The target was an Asp23/Gls24 family envelope stress response protein from Micrococcales.

Target sequence: MERIATIAASEVEGVVNTGSGLNQVMGHRYPKADATMAGDRCRIHVEIAIAWPHPLGQVCRQVRDEVRHRVTNLVDLHVDAVDVTAAKVVHVPEPKQKRVQ

Starting antibody Fv, numbered sequentially along each chain: VH: EVQLVESGGGVVQPGRSLRLSCAASGFTFDDYEMHWVRQAPGKGLEWVAVIGEGGSFKYYADSVKGRFTISRDNSKSTLYLQMNNLRAEDTAVYYCARMLKPEPGELIEYGVYLDYWGQGTLVTVSS VL: QSVLTQPPSVSAAPGQKVTISCSGSSSIFSNLGVSWYQQLPGTAPKLLIYDDNKRPSGIPDRFSGSKSGTSATLGITGLQTGDEADYYCGTWDYSTNSGVFGGGTKLTVL

All structures and binding effects described here were predicted from computer-generated models, and none was measured.

In the first step, VL p.Trp92Met likely tied with the starting design on binding. Methionine lay against the target's Trp52 in place of the CDR-L3 tryptophan, while VL Asn97 also reached Trp52 and VH Tyr110 picked up target Val90. A flexible nonpolar side chain apparently served about as well as a ring here, and the starting design remained the running best.

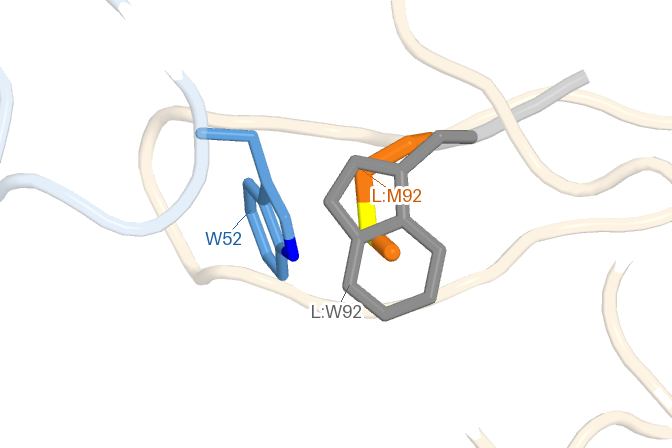
VL p.Trp92Met beside target Trp52, with the old side chain in gray, the new one in orange and the target's residues in blue. Here and below, any dashes link polar atoms that lie close in one sampled model; the text counts only contacts that most of the models share.

Once VL p.Leu32Trp was introduced, the Fv became a tighter binder in the prediction. Leucine at this CDR-L1 position had touched only the target's Val89, whereas tryptophan reached both Val89 and Trp52. Next door, VL Asn31 lost its contacts with target Lys88 and Val89 but gained a hydrogen bond to the backbone of Ala87. The broad indole ring probably helped by covering more nonpolar surface, and this design became the running best.

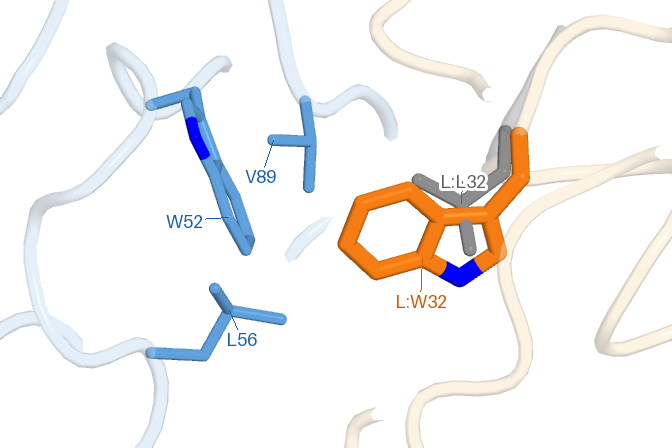
VL p.Leu32Trp with target Trp52, Leu56 and Val89.

VH p.Leu107Arg was expected to lower affinity for the target sharply. The CDR-H3 leucine had rested on the target's Met26 and Val90, and with arginine the complex could not be modelled reliably. There were thus no new contacts to inspect, but a charged group would plausibly be costly to bury between two hydrophobic side chains. Leucine stayed.

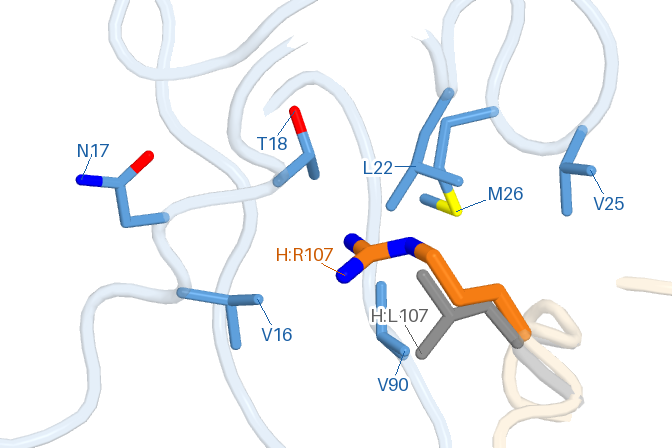
VH p.Leu107Arg overlaid on the earlier design's pose, near target Leu22, Val25, Met26 and Val90.

With VH p.Phe57Leu, the modelled complex seemed more loosely bound. Both side chains at this CDR-H2 position met the target's Trp52 and Pro53, although the variant lost a contact between VH Ile108 and target His91. Touching the same residues need not mean fitting them equally well: a flat aromatic face may suit tryptophan and proline rings better than a branched chain does. Phenylalanine was retained.

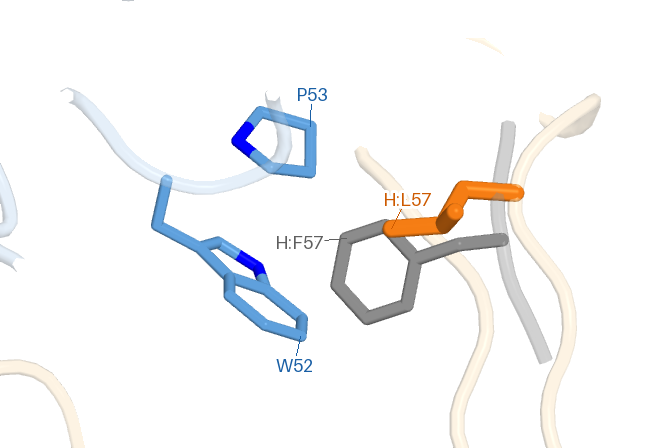
VH p.Phe57Leu beside target Trp52 and Pro53.

Against the running best, VL p.Trp32Val likely lost on binding. Tryptophan had spanned the target's Trp52 and Val89, but valine made no lasting contact with the target. VL Asn31 reverted to its earlier contacts and VL Tyr94 touched Trp52, while VH Ile108 stopped packing against target His91. Tryptophan had now outperformed both leucine and valine, suggesting that this position needed reach as well as hydrophobicity, and it was kept.

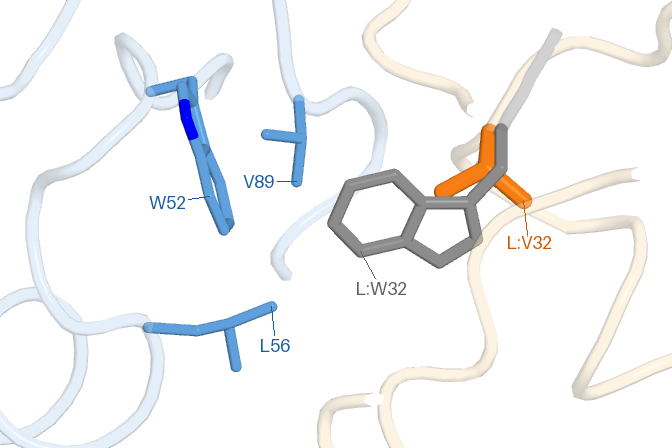
VL p.Trp32Val with target Trp52, Leu56 and Val89.

Once VH p.Phe57Glu was introduced, the Fv became a much weaker binder by prediction. Phenylalanine had covered the target's Trp52 and Pro53, and no dependable arrangement of the complex emerged with glutamate. Leucine had at least preserved the nonpolar character of this contact, whereas a carboxylate would have to shed water with little in return. That could explain the larger loss, and the change was discarded.

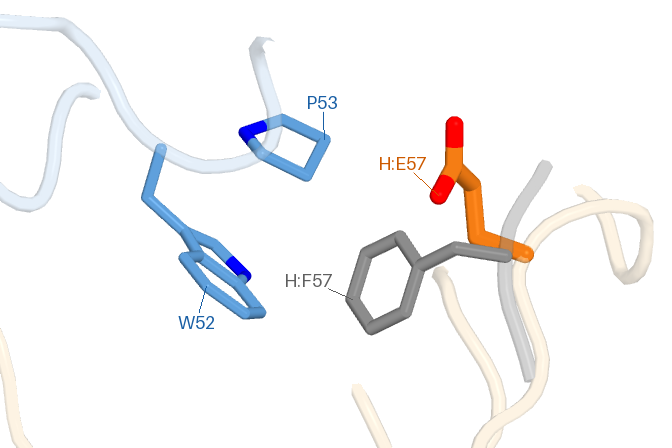
VH p.Phe57Glu overlaid on the earlier design's pose, beside target Trp52 and Pro53.

VH p.Tyr110Asn was expected to lower affinity greatly. This CDR-H3 tyrosine had packed against the target's Trp52, Val89 and His91, hydrogen-bonded to Trp52, and paired its backbone with that of Val89. The asparagine variant gave no trustworthy model of binding. Asparagine can form hydrogen bonds too, so the missing ring, with its length and surface area, was the likelier problem. Tyrosine stayed.

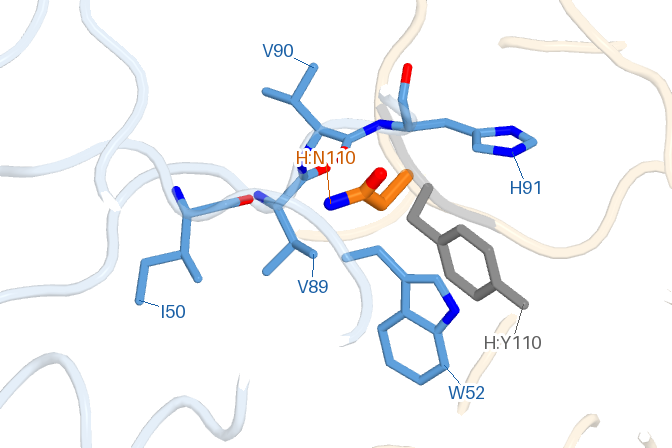
VH p.Tyr110Asn overlaid on the earlier design's pose, among target Ile50, Trp52, Val89, Val90 and His91.

With VH p.Glu109Leu, the predicted complex seemed more tightly bound. The CDR-H3 glutamate had lain along the target's Lys88 and formed a salt bridge with it. Leucine gave up the bridge but packed against both Lys88 and Met26. Elsewhere, VL Asn31 regained its backbone hydrogen bond with target Val89, and VH Glu33 lost its bond to target Trp52. Exposed salt bridges often contribute little because water competes for both charges, so covering methionine and the hydrocarbon stem of lysine may have been worth more. This became the running best.

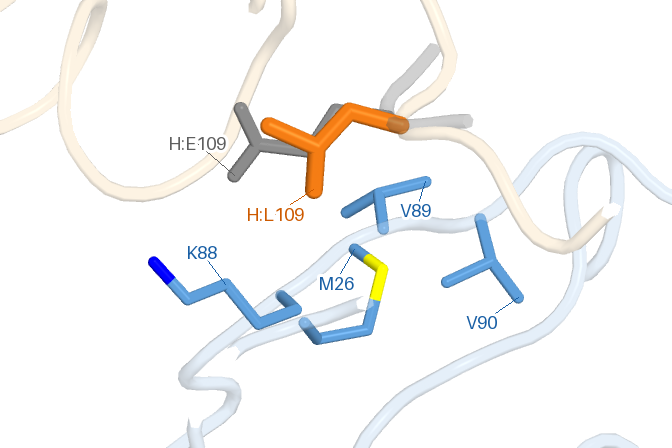
VH p.Glu109Leu with target Met26, Lys88, Val89 and Val90.

Against the running best, VL p.Tyr94Ser likely tied on binding. The CDR-L3 tyrosine had leaned on the target's Leu56, which serine did not consistently reach. VH Glu33 recovered its hydrogen bond to target Trp52, while VH Met99 and Ile108 stopped packing on target His91. Either the Leu56 contact mattered little or these shifts offset one another. The change was not adopted.

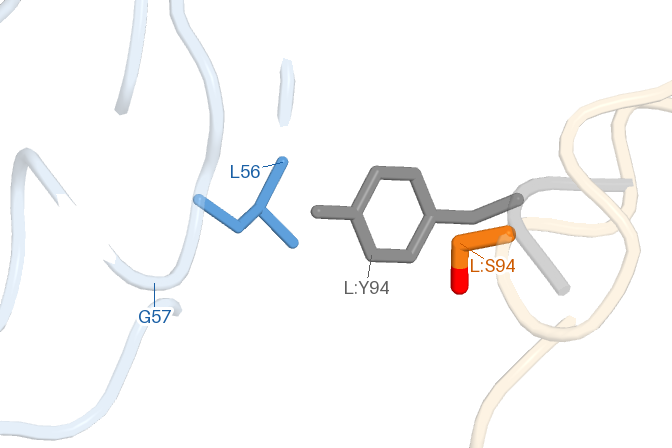
VL p.Tyr94Ser near target Leu56 and Gly57.

Once VL p.Asn31Ile was introduced, the Fv was predicted to become a tighter binder. The CDR-L1 asparagine had hydrogen-bonded to the backbone of the target's Ala86 and Ala87. Isoleucine traded those bonds for packing on Lys88 and Val89, keeping the backbone hydrogen bond with Val89. The bond from VH Glu33 to target Trp52 also returned. As at VH 109, nonpolar cover along this target strand appeared to be worth more than the polar contacts it replaced. The change was carried into the running best.

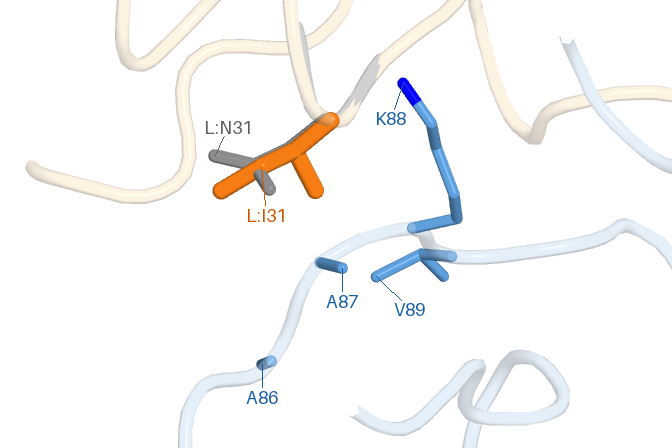
VL p.Asn31Ile along target Ala86, Ala87, Lys88 and Val89.

VL p.Ile31Tyr was expected to lower affinity for the target. Tyrosine preserved the backbone bond with the target's Val89, but its side chain lay on Ala87 instead of Lys88 and Val89. The neighboring VL Trp32 also lost a contact it had been making with target Leu56. Extra bulk was therefore no help, and the compact, branched isoleucine seemed to fit the strand better than either tyrosine or asparagine. It was kept.

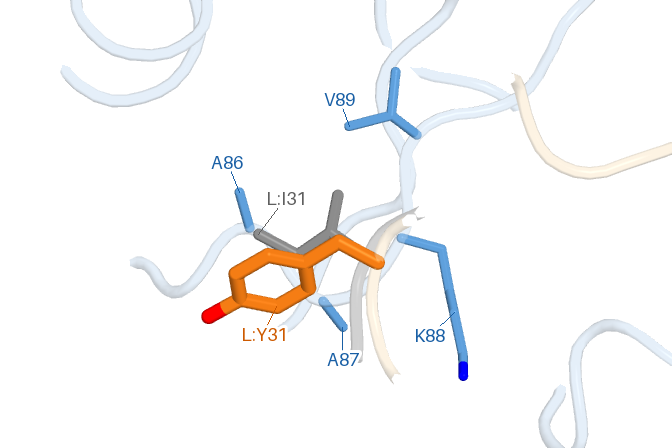
VL p.Ile31Tyr along target Ala86, Ala87, Lys88 and Val89.

With VH p.Lys101Arg, the modelled complex seemed about as tightly bound as before. The CDR-H3 lysine had only grazed the target's Pro93. Arginine packed against it and hydrogen-bonded to the backbone of Glu94, but also brought its positive charge near target Lys96. Repulsion may have cancelled the benefit of the added contacts, and the running best was unchanged.

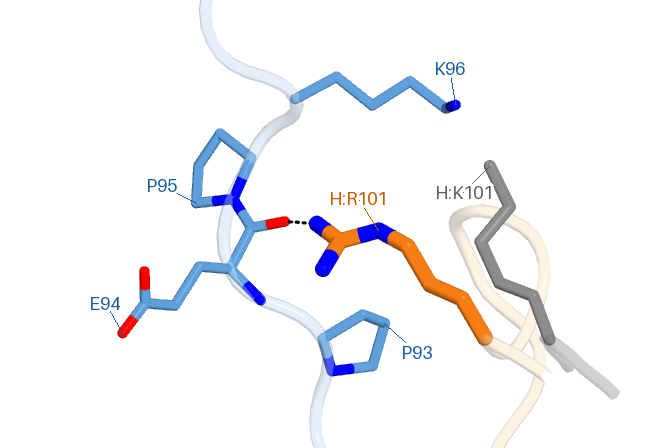
VH p.Lys101Arg near target Pro93, Glu94, Pro95 and Lys96.

VL p.Tyr94Ser, tried again now that VL Ile31 was present, likely tied with the running best on binding. Serine just brushed the target's Leu56, where tyrosine had packed, and no other contacts shifted. A tie without those shifts strengthened the inference that this ring contributed little. Tyrosine nevertheless remained.

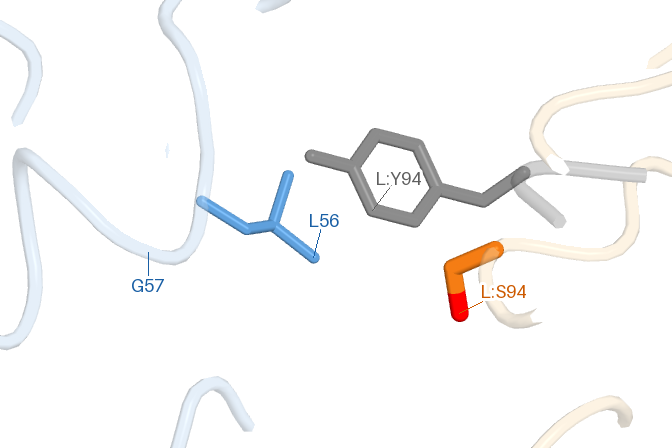
VL p.Tyr94Ser near target Leu56 and Gly57.

Once VH p.Ile108Arg was introduced, the Fv was predicted to bind about as tightly as before. Both residues paired their backbone with that of the target's His91. Elsewhere, VH Pro102 gained a contact with target Val92 and VL Tyr94 a hydrogen bond to the backbone of Gly57, while VH Leu109 lost target Met26. This CDR-H3 position seemed to work mainly through its backbone, which would explain why arginine was tolerated here but not at adjacent VH 107. Isoleucine stayed.

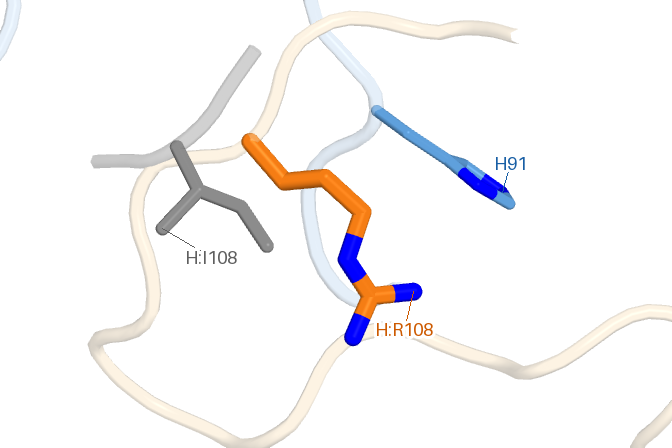
VH p.Ile108Arg beside target His91.

VH p.Glu103Asp was expected to leave affinity essentially intact. The CDR-H3 glutamate had made no persistent contact with the target, and aspartate only skimmed the target's Pro93. Shortening a peripheral side chain without altering its charge apparently mattered little, and the change was not kept.

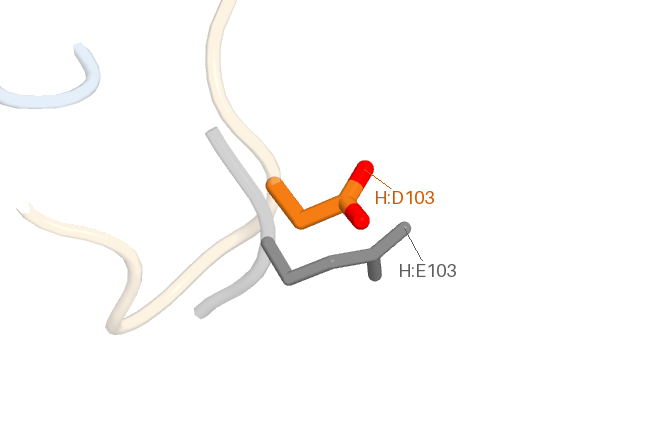
Close-up of VH p.Glu103Asp, with no target residue near enough to be drawn.

The best design overall carried VL p.Asn31Ile + VL p.Leu32Trp + VH p.Glu109Leu. It was predicted to bind far better than the starting Fv, although its modelled interface was only moderately certain.

Final sequence: VH: EVQLVESGGGVVQPGRSLRLSCAASGFTFDDYEMHWVRQAPGKGLEWVAVIGEGGSFKYYADSVKGRFTISRDNSKSTLYLQMNNLRAEDTAVYYCARMLKPEPGELILYGVYLDYWGQGTLVTVSS VL: QSVLTQPPSVSAAPGQKVTISCSGSSSIFSIWGVSWYQQLPGTAPKLLIYDDNKRPSGIPDRFSGSKSGTSATLGITGLQTGDEADYYCGTWDYSTNSGVFGGGTKLTVL

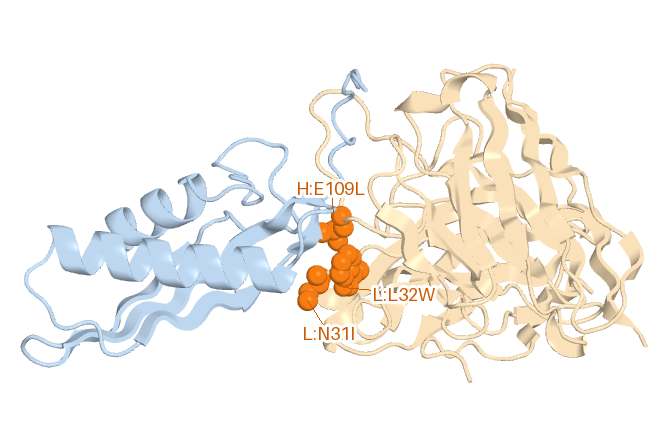
The whole final complex, with the target in pale blue, the binder in pale orange and the side chains that differ from the start as orange spheres.

Taken together, the predictions favored a binder that covered the target's Trp52 and the stretch from Lys88 to His91 with well-fitted nonpolar side chains, supported by backbone hydrogen bonds from VH 108, VH 110 and VL 31. Around Trp52, they favored aromatic rings: tyrosine at VH 110, phenylalanine at VH 57 and tryptophan at VL 32. Beside target Lys88, they preferred medium-sized aliphatic residues, leucine at VH 109 and isoleucine at VL 31, even at the cost of a salt bridge or side-chain hydrogen bonds. Leucine was also preferred to arginine at VH 107, near target Met26.

The substitutions tried at VL 92, VL 94, VH 101, VH 103 and VH 108 made little predicted difference. The changes to avoid, according to the models, were a charge at VH 57 or VH 107, a smaller side chain in place of any of the three key rings, and a bulky ring at VL 31.